# A nanobody against a Leptospira MotB family protein

The target is a chemotaxis protein of the MotB family from Leptospira interrogans, possibly just one domain of it. The binding site combines strands with neighboring helices and loops, offering exposed backbone, hydrophobic patches and charged side chains.

Target sequence: MGNYPGNLIIIEGHTDNVPIRTKKFSDNWQLSGERALSVLHYFLESKILDPRNFSLAGYGEFQPIVSNDTPENRALNRRVDIVVVPR

Starting nanobody sequence: EVQLVESGGGLVQPGGSLRLSCAASGFTFSLNQIAWFRQAPGKEREGVSGIIAILGRTYYADSVKGRFTISSDNAKNTVYLQMNSLRPEDTAVYYCARNGKIRLGPNFFYFFDYWGKGTLVTVSS

The predicted pose of the binder on its target:
């Protein structure tokens, strides 16, 4: 099994706990995945990072960084995180 | 294993300049979100400036724009804060901090997971 040189780059999509159902997105799981994908496309256009080192994850609403109890906190949860893992 | 060591603080007269350094070890700083925060006596810690070196992005609090410049030296794994036109209200302990995740946009200064011990800057005549 071959390994790519360089760091693994994980793009993690997240939502707040407000339910979503639209024609484009059926739930927060799908929305979080699409957020991560949009950020990946941004990086591919910029050609900053080697695409062979990317992974995507969508976490839906289930990995909040603060409680979802205020509009301000929900805005903080609506995010994409980029995690660089040495390998 | 992760370490952030600030240096370069001291006593300076108003209008003067200082350059702070933040030496990082145990991780590659250019792949992380790095920021300077400051805390004056009796005040809450506030974000001052930040950098995401791999994306070429820098951030500044409104109170320091035009006076402070953040930069990095990837070979030395070090982030710098050049502080010019210093004022008494810039007096604070300055902290270097790391976010283990890169957060774009308005969340830049939120949820940093590792903090240096700080370096004192005193601006006084």
């Amino acid at each position: 099994m071959g390994n790519y040189p360089g760091n693994l780059i994980i793009i993690e999509g997240h939502t707040d706990n407000v339910p979503i159902r639209t024609k484009k997105f059926s739930d927060n799981w799908q929305l979080s995945g699409e957020r991560a994908l949009s950020v990946l496309h941004y990086f591919l256009e910029s050609k900053i990072l080697d695409p062979r080192n990317f992974s995507l994850a969508g976490y839906g609403e289930f990995q909040p960084i603060v409680s979802n109890d205020t509009p301000e906190n929900r805005a903080l949860n609506r995010r994409v995180d980029i995690v660089v893992v040495p390998r | 294993e992760v370490q952030l060591v600030e240096s370069g603080g001291g006593l300076v007269q108003p209008g003067g300049s200082l350059r702070l350094s933040c030496a990082a070890s145990g991780f590659t700083f250019s792949l992380n979100q790095i920021a300077w925060f400051r805390q004056a006596p009796g005040k809450e810690r506030e974000g001052v400036s930040g950098i995401i070196a791999i994306l070429g992005r820098t951030y500044y609090a409104d109170s320091v724009k035009g006076r402070f410049t953040i930069s990095s030296d990837n070979a030395k794994n070090t982030v710098y804060l050049q502080m010019n036109s210093l004022r008494p209200e810039d007096t604070a302990v300055y902290y270097c901090a790391r976010n283990g995740k890169i957060r774009l946009g308005p969340n830049f200064f939120y949820f940093f997971d590792y903090w240096g011990k700080g370096t004192l800057v005193t601006v006084s005549s």

Every structure and outcome here is a computational prediction, not a measurement. Numbering is sequential along each chain, not by an antibody scheme. Each mutant is made from, and compared with, the parent: the best design so far.

## CDR2 and the CDR3 loop

The binder's Ile54, in CDR2, rests against target Leu49. Is the Ile54Leu mutant a weaker or stronger partner? Apparently neither, by prediction. Leucine keeps the contact, suggesting that either hydrophobic shape serves. The parent stays.

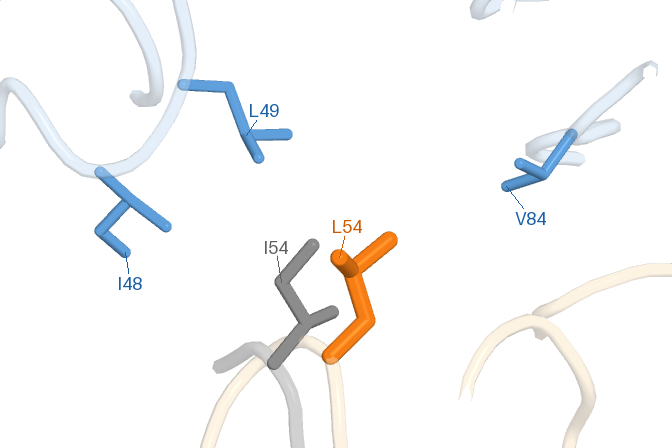
Ile54Leu near target Ile48, Leu49 and Val84, with the old side chain gray, the new one orange and target residues blue. Each close-up shows one of several predicted models, with close polar atoms joined by dashes; the discussion ignores those that don't recur across predictions.

In the binder's CDR3, Gly100, Pro106 and Asp113 make no steady target contact. With Gly100Ser, Pro106Ser and Asp113Glu, would you call the result a stronger or weaker binder? Stronger, as modelled, and it becomes the parent. Ser106 nestles against target Ala75 and hydrogen-bonds to its backbone, Ser100 grazes target Ile82, and Glu113 remains uninvolved. The new bond may help, but this mutant cannot separate the three mutations.

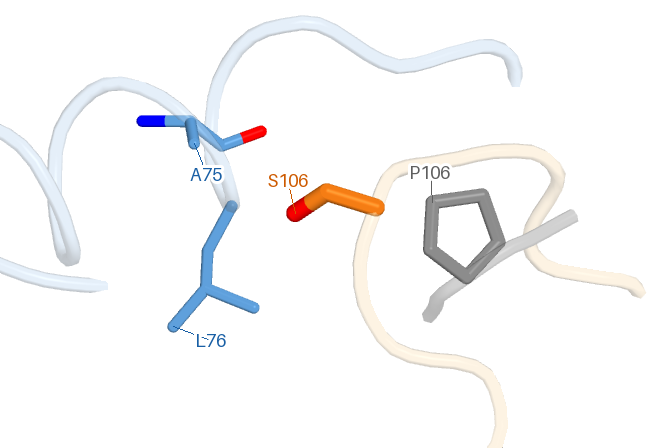
Pro106Ser beside target Ala75 and Leu76.

The binder's Ser100 grazes target Ile82, Ile102 packs against that residue and pairs with its backbone, and Asn107 touches target Leu76. How should Ser100Asn, Ile102Val and Asn107Arg together rank? Below the parent in predicted binding. Val102 and Arg107 keep their contacts, but Asn100 has none, Ser106 loses target Ala75 and Leu104 loses target Ile82. The loop may be seated less well.

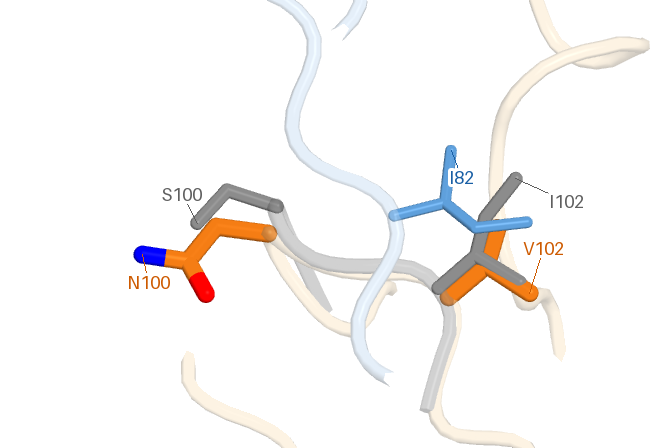
Ile102Val and Ser100Asn near target Ile82.

The binder's Ser100 and Ile102 meet target Ile82, while Ser106 bonds to target Ala75. Would Ser100Arg, Ile102Leu and Ser106Glu strengthen the grip? No, the modelled grip weakens. Arg100 and Leu102 preserve their contacts, but Glu106 makes none, and Leu104 loses its backbone bond to target Val80. Losing these two hydrogen bonds is a plausible cause.

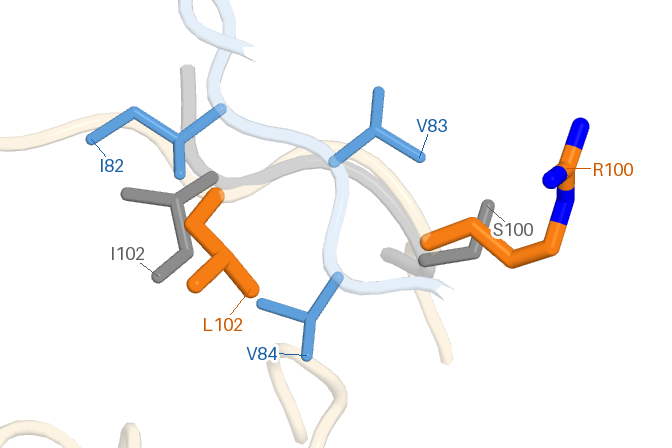
Ile102Leu and Ser100Arg near target Ile82, Val83 and Val84.

## The charged patch and its hydrophobic neighbors

The binder's Lys101 and Arg103 form salt bridges with target Glu12 and Asp81, respectively, and Tyr110 lies on target Ile65, Val66 and Leu76. What would you expect from Lys101Ala, Arg103Lys and Tyr110Phe? Expect much weaker binding. Phe110 keeps its packing and Lys103 still bridges to Asp81, but the pose shifts and Ser106 loses its hydrogen bond. Ala101 cannot pair with Glu12, a likely though unisolated cost.

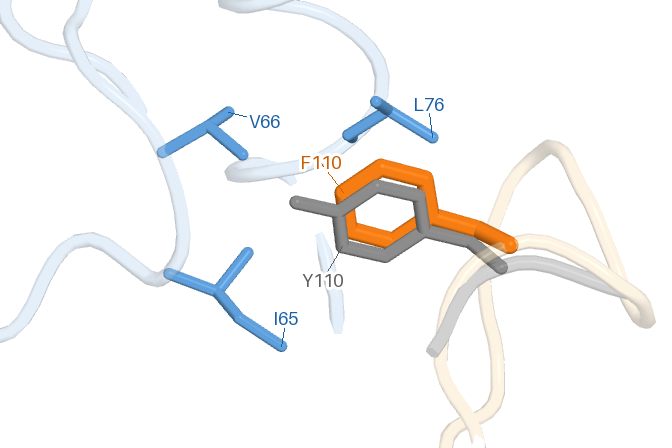
Tyr110Phe beside target Ile65, Val66 and Leu76.

Does Tyr110Phe alone, on that same hydrophobic patch, strengthen the binder's hold? No, predicted binding stays roughly where it was, and the parent stays too. Phenylalanine touches the same target residues, so the hydroxyl seems dispensable. This points to Lys101Ala, Arg103Lys or both for the previous loss.

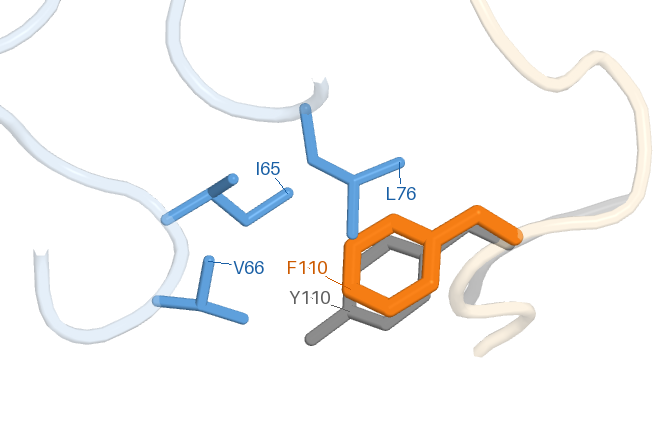
Tyr110Phe alone, with target Ile65, Val66 and Leu76.

## The CDR3 turn

The binder's Ser106 hydrogen-bonds to the backbone of target Ala75. Is the Ser106Gly mutant a weaker or stronger partner? Weaker, the prediction says. Glycine only brushes target Ala75, Leu76 and Arg78. This single mutation supports a role for serine, probably through a hydroxyl that glycine, proline and glutamate all lack.

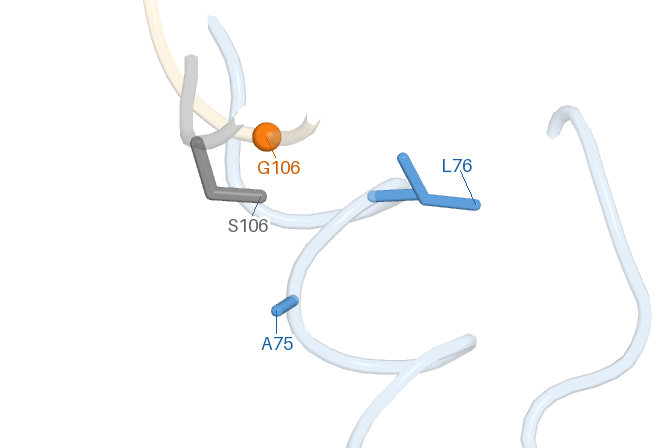
Ser106Gly beside target Ala75 and Leu76.

Next door, the binder's Gly105 lightly touches target Arg78 and Arg79. Would you call Gly105Ser a stronger or weaker binder? Stronger in the model, so it becomes the parent. Serine adds only a faint touch on target Leu76, while Leu104 loses some packing. The contacts do not explain the gain; perhaps serine steadies the loop.

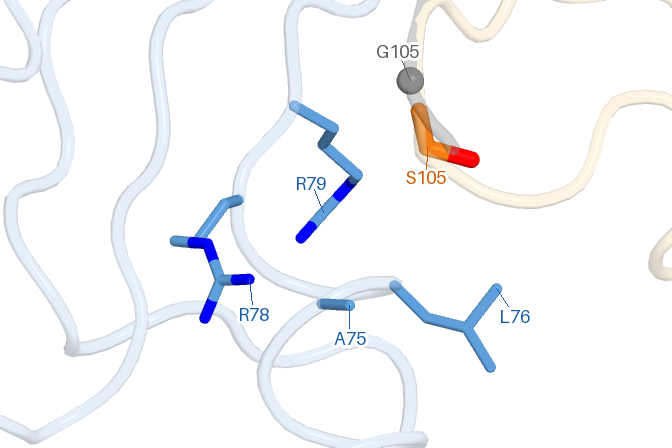
Gly105Ser among target Ala75, Leu76, Arg78 and Arg79.

The binder's Ile102 and Leu104 pair with the backbones of target Ile82 and Val80, and Asn107 now just grazes target Leu76. How should Ile102Thr, Leu104Pro and Asn107Ala together rank? Far below the parent in predicted binding. Ala107 packs against Leu76, but Thr102 retains only its backbone bond, and Pro104 loses the bond to Val80. Proline has no amide hydrogen to donate, so it probably disrupts the strand pairing, though the other mutations may contribute.

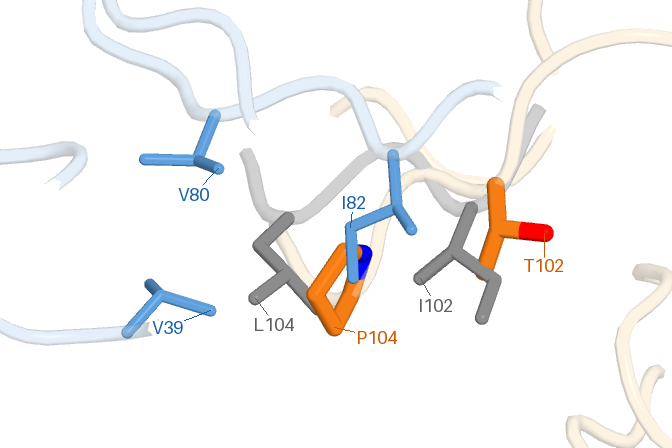
Ile102Thr and Leu104Pro near target Val39, Val80 and Ile82.

The binder's Leu104 bonds to target Val80, Ser105 skims target Leu76, Arg78 and Arg79, and Ser106 bonds to target Ala75. Would Leu104Phe, Ser105Pro and Ser106Pro strengthen the grip? No, it is predicted to weaken. Phe104 keeps the backbone bond and adds packing on target Ile82, but Pro105 only brushes Arg78 and Pro106 loses contact. Giving up both serines likely outweighs that packing.

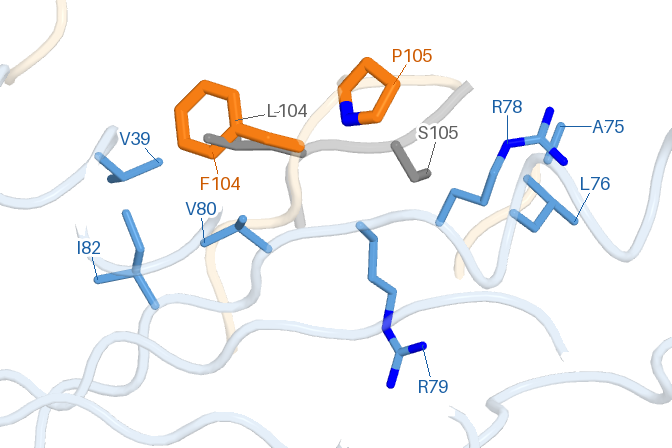
Leu104Phe and Ser105Pro near target Ala75, Arg78, Val80 and Ile82.

## CDR1 and CDR2

In CDR1, the binder's Leu31 sits against target Leu49 and Val84. What would you expect from Leu31Asn? Expect roughly unchanged binding, so the parent stays. Asparagine keeps only Val84, and some CDR2 packing disappears, suggesting that this edge of the interface tolerates a polar residue.

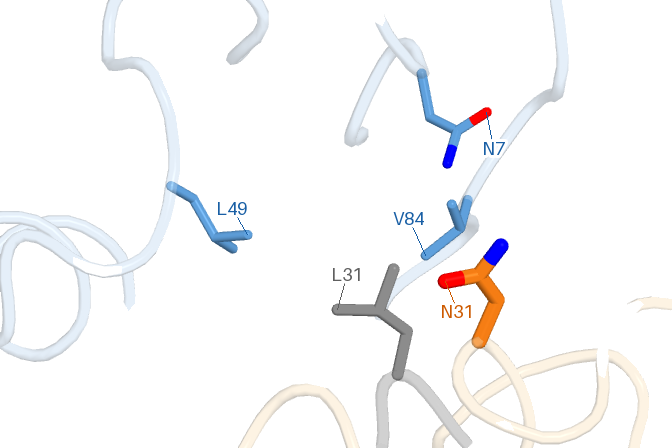
Leu31Asn near target Asn7, Leu49 and Val84.

The binder's Leu55 packs against target Tyr42 and Phe43, with a backbone hydrogen bond to Tyr42. Does Leu55Glu strengthen the hold? No, computed binding gets weaker. Glutamate still touches both residues and hydrogen-bonds to Tyr42, but Ile54 loses Phe43. Shedding water from a carboxylate beside aromatic rings is probably costly.

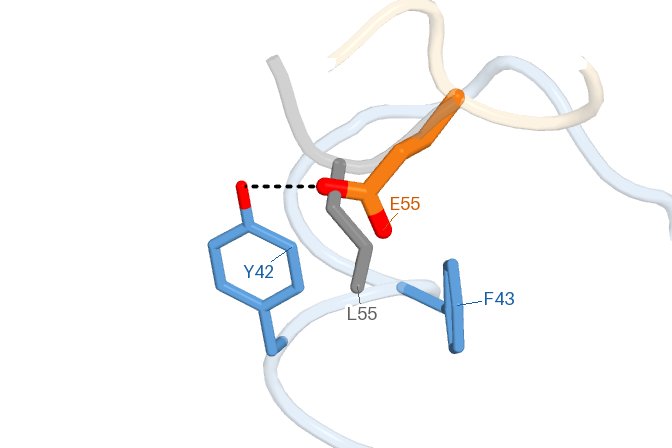
Leu55Glu against target Tyr42 and Phe43.

## The strand edge and its flanks

The binder's Arg103 bridges to target Asp81 and lies against target Ile65 and Arg79; Leu104 bonds to target Val80, and Ser105 skims target Leu76, Arg78 and Arg79. Is a mutant with Arg103Pro, Leu104Phe and Ser105Ala a weaker or stronger partner? Far weaker, by prediction. Phe104 packs widely, reaching target Val39, Tyr42, Phe43, Val80 and Ile82, but Pro103 forfeits the salt bridge and Ala105 loses contact. Extra hydrophobic packing apparently cannot make up for these changes.

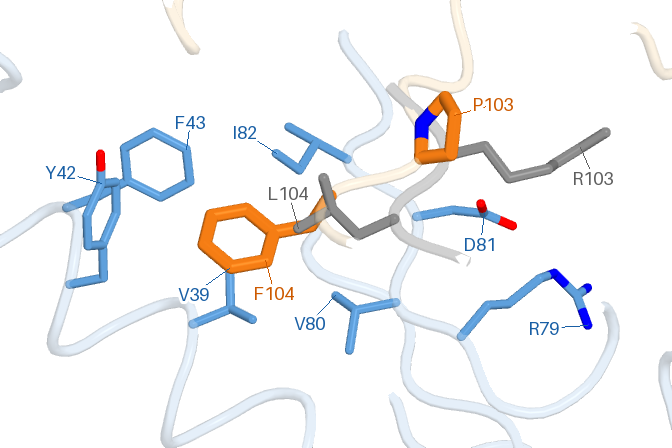
Leu104Phe and Arg103Pro near target Phe43, Val80, Asp81 and Ile82.

In this parent, the binder's Ile54 touches target Phe43 and Ile48. Would you now call Ile54Leu a stronger or weaker binder? Neither; predicted binding is comparable, and the parent stays. Leucine makes no steady contact this time, so packing here seems to contribute little.

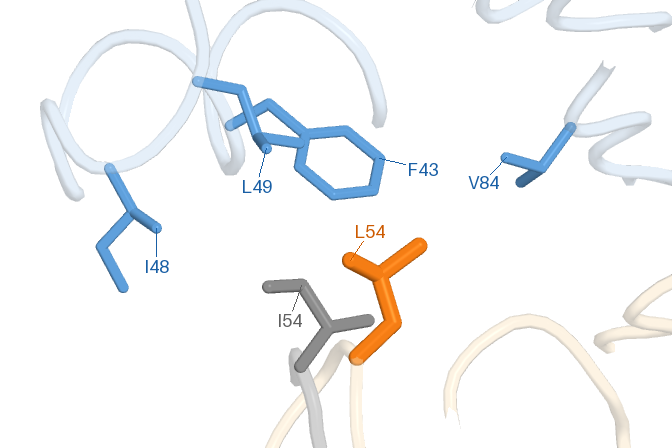
Ile54Leu near target Phe43, Ile48, Leu49 and Val84.

The binder's Arg103 pairs with target Asp81, despite the like charge of target Arg79 nearby. How should Arg103Asp rank? Far below the parent in predicted binding. No reliable pose emerges, so its contacts cannot be read. Aspartate presumably turns attraction to Asp81 into repulsion, which Arg79 does not offset.

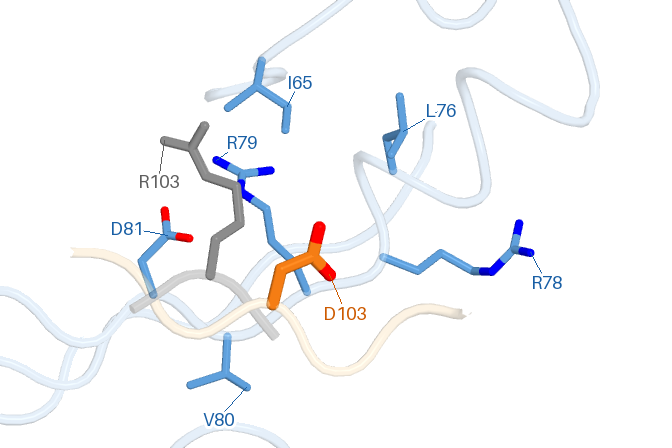
Arg103Asp near target Ile65, Arg79 and Asp81.

The binder's Tyr110 lies against target Ile65 and Leu76. Would Tyr110Gly strengthen the grip? Yes, predicted binding strengthens, and this mutant becomes the parent. Glycine only grazes Leu76, but the binder's Phe111 gains target Ile65 and Val66, and Leu104 regains target Ile82, although CDR2 loses some packing. Since phenylalanine at 110 makes little difference, removing the ring may be what lets Phe111 settle in.

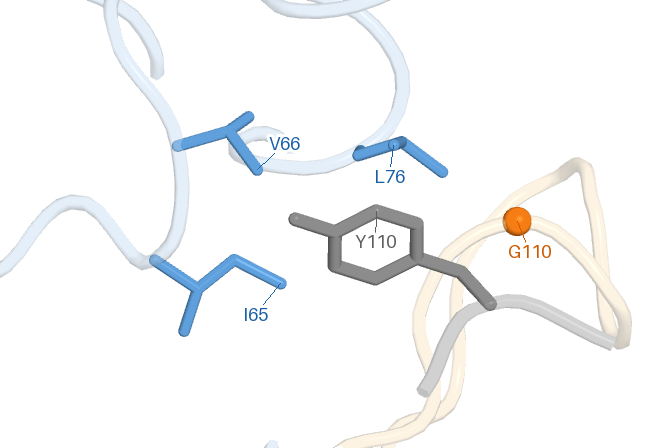
Tyr110Gly beside target Ile65, Val66 and Leu76.

## What the target wants

The best design carries Gly100Ser, Gly105Ser, Pro106Ser, Tyr110Gly and Asp113Glu. Its predicted binding is far better than the starting design's, with moderate confidence in the interface.

Final nanobody sequence: EVQLVESGGGLVQPGGSLRLSCAASGFTFSLNQIAWFRQAPGKEREGVSGIIAILGRTYYADSVKGRFTISSDNAKNTVYLQMNSLRPEDTAVYYCARNSKIRLSSNFFGFFEYWGKGTLVTVSS

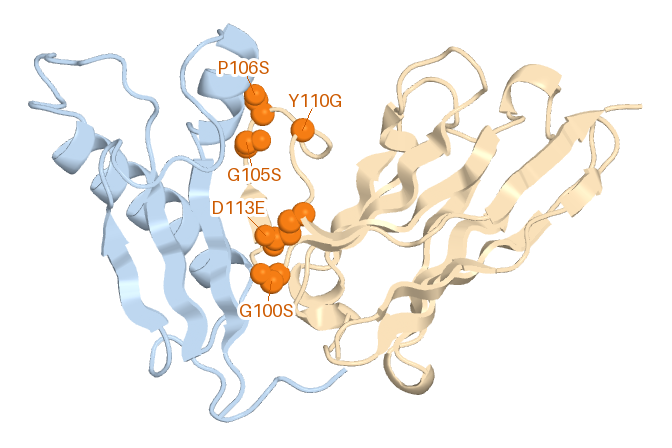
The whole final complex, with the target pale blue, the binder pale orange and side chains that differ from the start as orange spheres.

The predictions favor a CDR3 that runs along the target's strand edge, with hydrophobic Ile102 and Leu104 pairing with the backbones of target Ile82 and Val80. They favor positive side chains alongside: Lys101 for target Glu12 and Arg103 for target Asp81.

Further along the binder, they favor serines at 105 and 106, although neither is among the final model's main contacts, and glycine at 110 beside Phe111, which covers target Ile65 and Val66. In CDR2, hydrophobic Leu55 suits target Phe43, while binder positions 31 and 54 tolerate the changes tried.

Avoid acidic residues at binder positions 55 and 103, and glycine at 106. Prolines from 103 to 106 and the removal of Lys101 also look unfavorable, though that evidence comes from combined mutations.